The starting design is a 63-residue minibinder modelled against N-alpha-acetyltransferase 60 from Agaricales.

Target: MAPKDSIAIRPFISADMPQLQELHSALIPVPYPSSFFLNQLIQSNHLCLVAHDTSLVQGPVAFVTASLRKQGDMDQHIQLLTLGVLPSHQSKGLARRLVLQVVAALNPSGGQISVHTHVCTTNTPGQHFYESLGMRLRMQDHHPVIARNVYSYSTRSRPHVQALPNHEQDLFRSRDAYFMEGRIQGY

Starting design: MLEEEIKYYLNLKDYPKFDKLIKEIKKEKKEVDSKGDYENIIDYELDDDSNVVIIIRKIPKKN

A model of the two together, with the target as the first chain:
Amino acid sequence: MAPKDSIAIRPFISADMPQLQELHSALIPVPYPSSFFLNQLIQSNHLCLVAHDTSLVQGPVAFVTASLRKQGDMDQHIQLLTLGVLPSHQSKGLARRLVLQVVAALNPSGGQISVHTHVCTTNTPGQHFYESLGMRLRMQDHHPVIARNVYSYSTRSRPHVQALPNHEQDLFRSRDAYFMEGRIQGY
Amino acid sequence: MLEEEIKYYLNLKDYPKFDKLIKEIKKEKKEVDSKGDYENIIDYELDDDSNVVIIIRKIPKKN
């Protein structure tokens, strides 16, 4: 049976680099250095998945980037680094597919694994999405843990702020982020 | 103690050669690491927007 949609998900390859960097810049107002993308190609503990709409003649419409982090033999988790879906492809379960697939690929032994992410304090839709995966805010003394200035790199390398679509500007108004975490089984 | 260091000079726009070499480097790292005597550490440096130097350092593992 052929797939029911036209979405193809696969690992990022070097040929995708210019279009992925452009998609990143369109969806996330913080510029990421080339080393971020090269890590996804070169390092074994990093993985980026890209989604293409095979009914369209254009570049990727979505991405997820994650790394497997290990402290000692028993402490490991997957850090979600970036996740983005073009507005035209949102609300169709694509972000969930990407996260579950990247977790499965980075945890080939299977089973549940701890997954961590940062999400801007002002990005309420993102927080609800991660909650739907079973993730919760990290708490300390009954208060959410907040990371300050998580997105400070954007002002150092690019003094002129690029304009974003109005509906996306509210998601990144704050440079502060919550830590969210939970145990997830990839598919 | 460093046992050896190998550098690869690559143009990122030559996508087939870049992707093929990365695949081979990762395969060799898996083979070296699995033997237990050494570990390959993969690092890199950017010369400019199109050129990268990939650095493989073979380091003895501690007992």

The binder sits against the target through its first helix, a nearby loop and its second strand. The helix meets target S14, A15, L41 and I42, the loop touches L38, and the strand runs along S35, L38, N39, I42 and Q43. Nothing here is measured at the bench: every structure and every change in binding comes from computation. Each mutant is made from, and compared with, the best design so far, called the current lead.

## Positions 12 and 19

What happens with L12I+D19P, given that the binder's loop residue L12 rests on target L38 and its helix residue D19 hydrogen-bonds to target S14? Computed binding goes down sharply, and the mutant cannot be placed reliably on the target. Proline removes the hydrogen-bonding side chain and may distort the helix, but the two mutations cannot be judged separately.

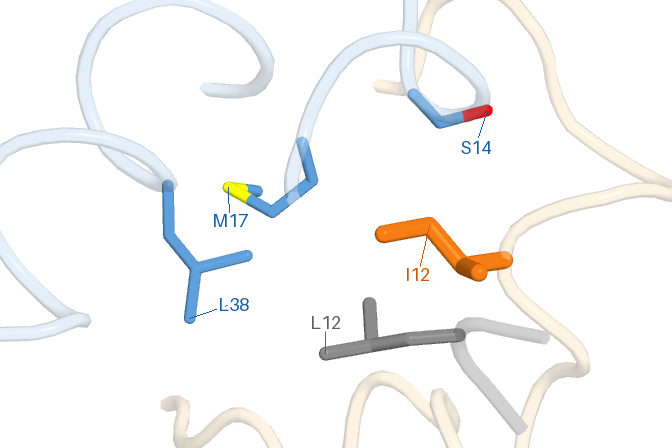
L12I near target S14, M17 and L38, with the old side chain gray, the new one orange and the target's residues blue. Throughout, dashed lines are the polar contacts of just the one model drawn; the text counts only contacts that most of the models share.

## Position 18

Binder F18 lies against target S14 and L41 from the first helix, so what does F18P do? The modelled interaction gets much weaker, with no dependable binding arrangement. Losing the aromatic ring probably costs packing, and proline, which lacks a backbone NH, may also disrupt the helix.

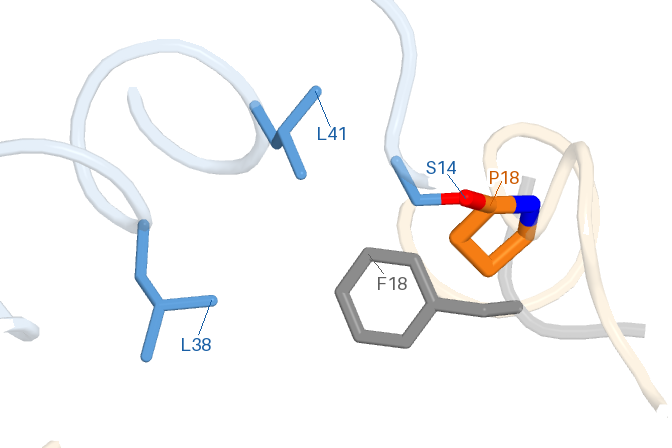
F18P beside target S14, L38 and L41.

## Position 48

Does D48E matter, at a binder strand position that has no lasting contact with the target? Computed binding stays about the same. Glutamate makes no consistent contact either, so keeping the charge while adding a methylene seems to go unnoticed here.

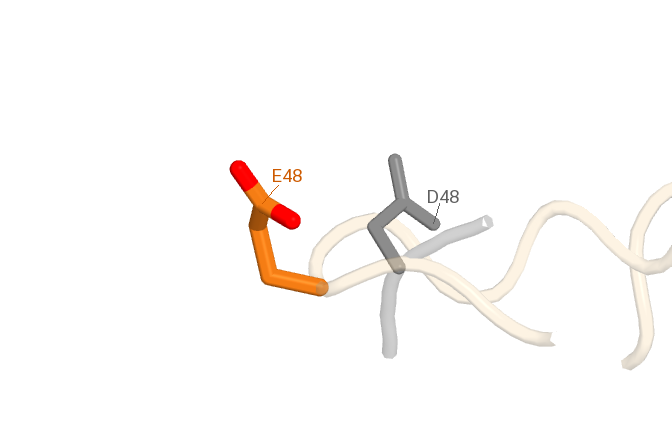
D48E, with no target residue near enough to draw.

## Positions 18 and 19

How does F18Y+D19L fare, altering both the ring on target S14 and L41 and the aspartate bonded to S14? It is expected to reduce affinity greatly, and its placement becomes uncertain. Leucine cannot replace the aspartate's hydrogen bond, and tyrosine's hydroxyl may fit poorly near L41. Either could be responsible.

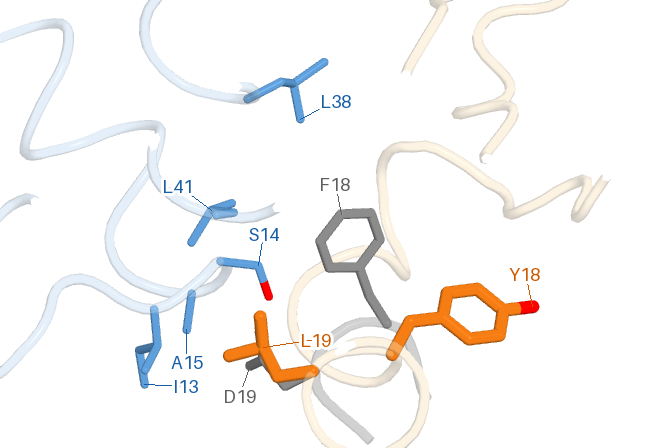
F18Y+D19L laid onto the earlier design's pose, near target S14, A15, L38 and L41.

## Positions 26 and 44

Binder K26 hydrogen-bonds to the backbone of target L41 and touches target I42. Binder Y44 covers target S35, L38, N39 and I42, with hydrogen bonds to the S35 backbone and to N39. What follows from K26A+Y44R?

Computed binding falls steeply, and no trustworthy pose emerges. Alanine is likely too short for lysine's contacts, while arginine puts a flexible, charged chain where a ring covered a partly hydrophobic surface. The share of each is unknown.

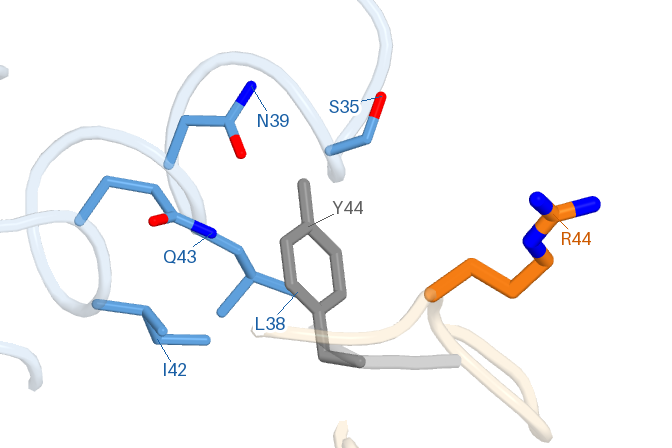
Y44R laid onto the earlier design's pose, by target S35, L38, N39, I42 and Q43.

## Position 44

And what of Y44D alone, replacing that same ring over target S35, L38, N39 and I42? The modelled interaction gets weaker, and the binder has no well-defined place on the target. Aspartate can accept hydrogen bonds, but it is short and charged, which suggests that covering L38 and I42 is an important part of this position's job.

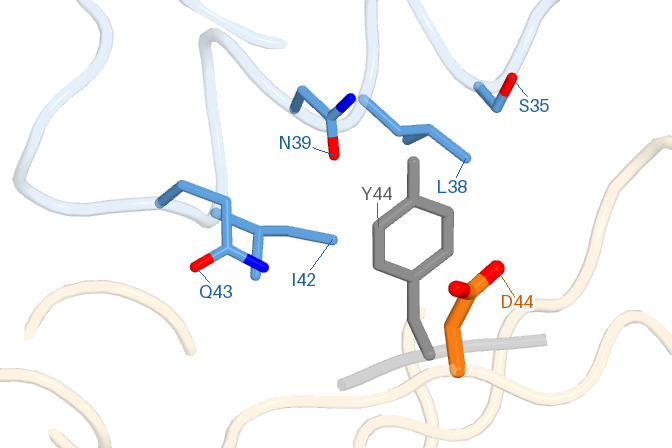
Y44D laid onto the earlier design's pose, facing target S35, L38, N39, I42 and Q43.

## Position 12

What does L12E do to the binder loop that leans on target L38? It is expected to reduce affinity, and the pose is left in doubt. A carboxylate is probably a poor neighbor for the target's leucine, since burying it means giving up water without gaining a polar partner.

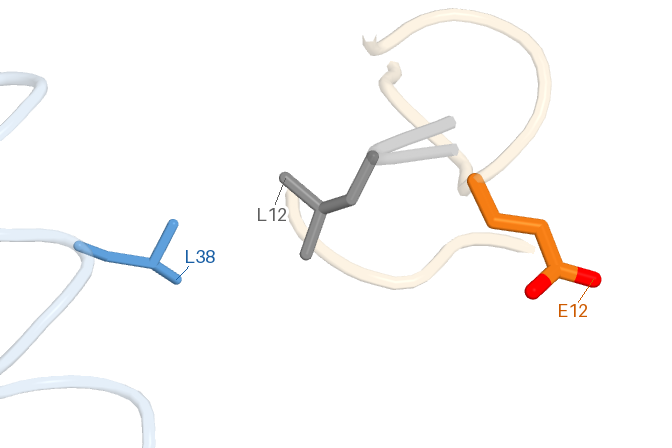
L12E laid onto the earlier design's pose, next to target L38.

## Position 46

Binder L46 also touches target L38, from the strand, so how does L46I compare? The modelled interaction is essentially unchanged. Isoleucine keeps the contact with L38, plausibly because it has the same size and hydrophobic character and sits comfortably in a strand.

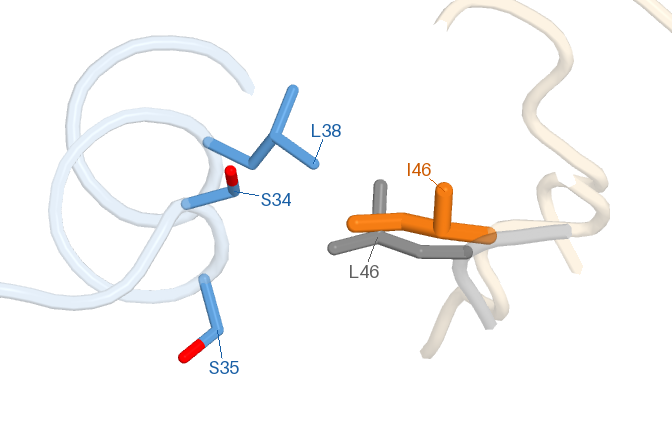
L46I near target S34, S35 and L38.

## Position 19

What is the effect of D19I alone, at the binder residue that hydrogen-bonds to target S14? Computed binding drops a long way, with no reliable pose. All three replacements of D19 remove its hydrogen-bonding group, and this one has no accompanying mutation. The bond to S14 therefore looks like an anchor, although isoleucine may also suit the helix poorly.

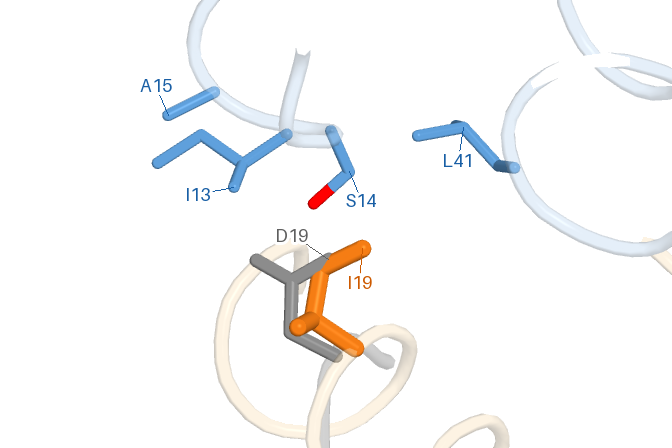
D19I laid onto the earlier design's pose, near target I13, S14, A15 and L41.

## Position 42

The binder's own I42 hydrogen-bonds through its backbone to target Q43. What does I42F change? The modelled interaction weakens, and the binder's position becomes unclear. Phenylalanine has the same backbone groups, so the contact alone does not explain this. Perhaps isoleucine's branched shape helps hold the strand in place.

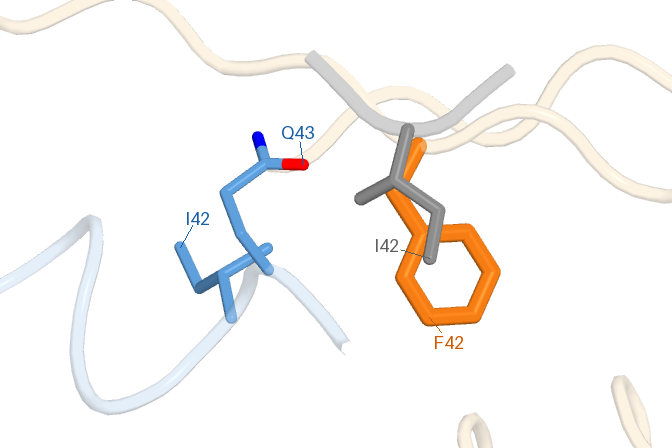
Binder mutation I42F beside target I42 and Q43.

## Position 15

Binder Y15 lies over target S14 and A15, so what comes of Y15N? It is expected to enhance affinity, and this mutant becomes the current lead. N15 still touches A15 and now hydrogen-bonds to S14, while binder K29, farther along the helix, gains contact with target S44. A compact polar side chain seems to make better use of the serine than the large tyrosine does.

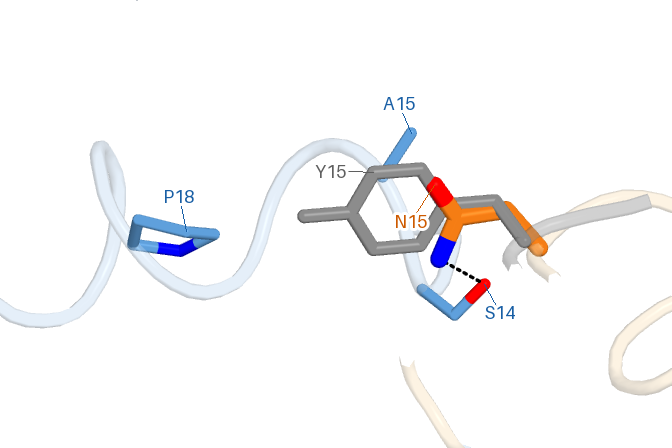
Y15N near target S14, A15 and P18.

## Position 42 again

With N15 in place, how does I42K affect the binder residue whose backbone bonds to target Q43? Computed binding goes down heavily, and no convincing pose is found. Again the backbone contact offers no direct explanation. Both an aromatic and a charged replacement fare poorly, consistent with isoleucine supporting the local structure.

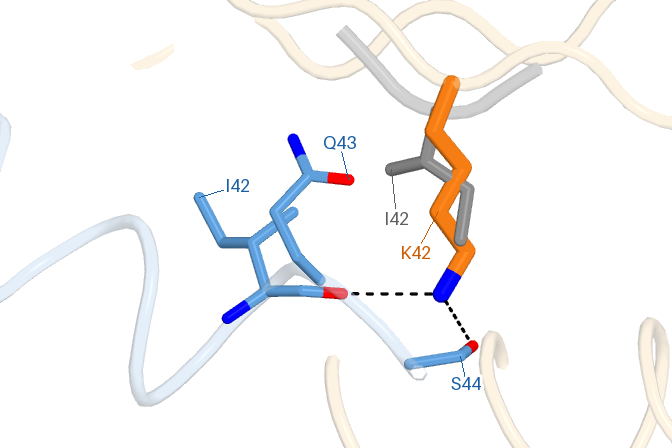
Binder mutation I42K beside target I42, Q43 and S44.

## Position 29

What does reversing a charge with K29E do, where binder K29 touches target S44? Predicted affinity hardly moves, so the current lead keeps its lysine. E29 forms a hydrogen bond to S44, but a bond at the rim may merely replace one with water.

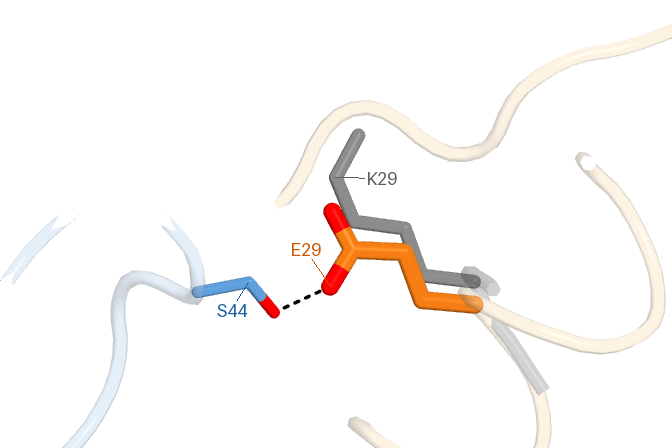
K29E next to target S44.

## Position 26

How does K26H behave in place of the binder lysine that bonds to the backbone of target L41 and rests on target I42? The modelled interaction gets stronger, and the mutant takes over as the current lead, carrying N15 and H26. Histidine hydrogen-bonds to the backbone of target I42 instead and lies against S44. Its more rigid side chain may hold a polar group in position at less cost than a flexible lysine.

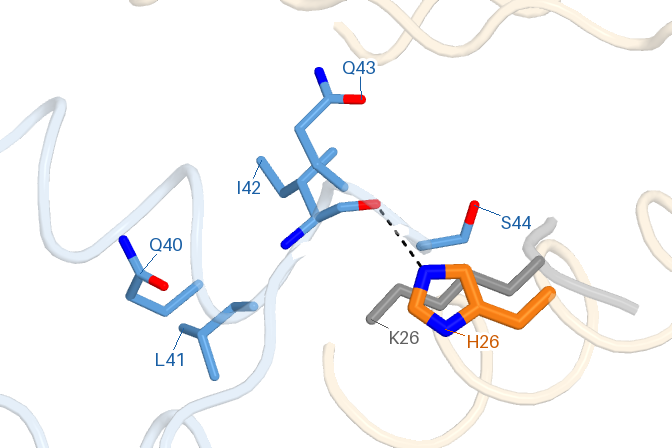
K26H among target Q40, L41, I42, Q43 and S44.

## Positions 15 and 44

In the current lead, N15 bonds to target S14 and touches A15. Binder Y44 bonds to the S35 backbone and N39 while covering target L38, N39 and I42. What does N15H+Y44F bring?

Computed binding goes up, and both mutations are carried forward. H15 keeps the hydrogen bond and the A15 contact, and adds packing against S14. F44 gives up both hydrogen bonds but covers target S35, L38, N39 and I42. Neither mutation can be credited alone, though the result suggests that position 44 needs its ring more than its hydroxyl.

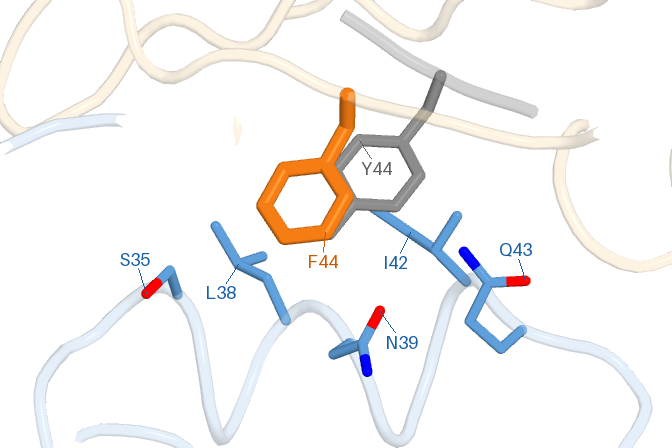
Y44F over target S35, L38, N39, I42 and Q43.

## Positions 46 and 54

Binder L46 touches target L38, and binder I54, on the third strand, touches target I42. What results from L46W+I54M? The pair is expected to reduce affinity and is not kept.

W46 reaches target S34 and S35 as well as L38, M54 stays on target I42, and binder K29 picks up contact with S44. Binder F18, however, loses a contact it has in the current lead with target I42. The new side chains may disturb the fit around that residue, but which one does so is unresolved.

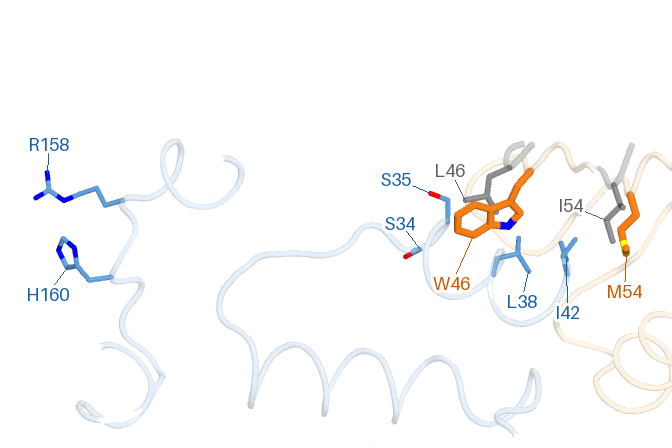
L46W+I54M near target S34, S35, L38 and I42.

## What this target wants

The best design overall carries Y15H+K26H+Y44F relative to the start. Its predicted binding is far stronger, and its interface is modelled with confidence.

Final design: MLEEEIKYYLNLKDHPKFDKLIKEIHKEKKEVDSKGDYENIIDFELDDDSNVVIIIRKIPKKN

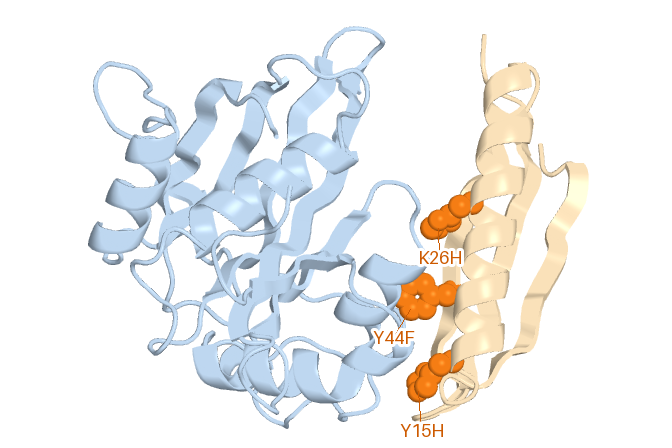
The whole final complex, with the target pale blue, the binder pale orange and the side chains that differ from the start as orange spheres.

The predictions favor hydrophobic cover for target L38, L41 and I42. Binder L12 and L46 meet L38, with isoleucine also tolerated at 46. Binder F18 meets L41 and I42, and binder I22 and I54 add to the cover on I42. Position 44 does well with an aromatic ring spanning target S35, L38, N39 and I42, and needs no hydroxyl.

Around this patch, they favor compact hydrogen-bonding side chains: aspartate at binder 19 and histidine or asparagine at 15 for target S14, and histidine at 26 for the backbone of target I42. Binder position 42, whose backbone bonds to target Q43, is best left as isoleucine. Positions 29 and 48 seem indifferent to the swaps tried.

The predictions argue against charge at binder positions 12, 42 and 44, proline in the contact helix, and hydrophobic replacements for D19. Enlarging position 46 while changing 54 is also disfavored, even though it reaches more of the target.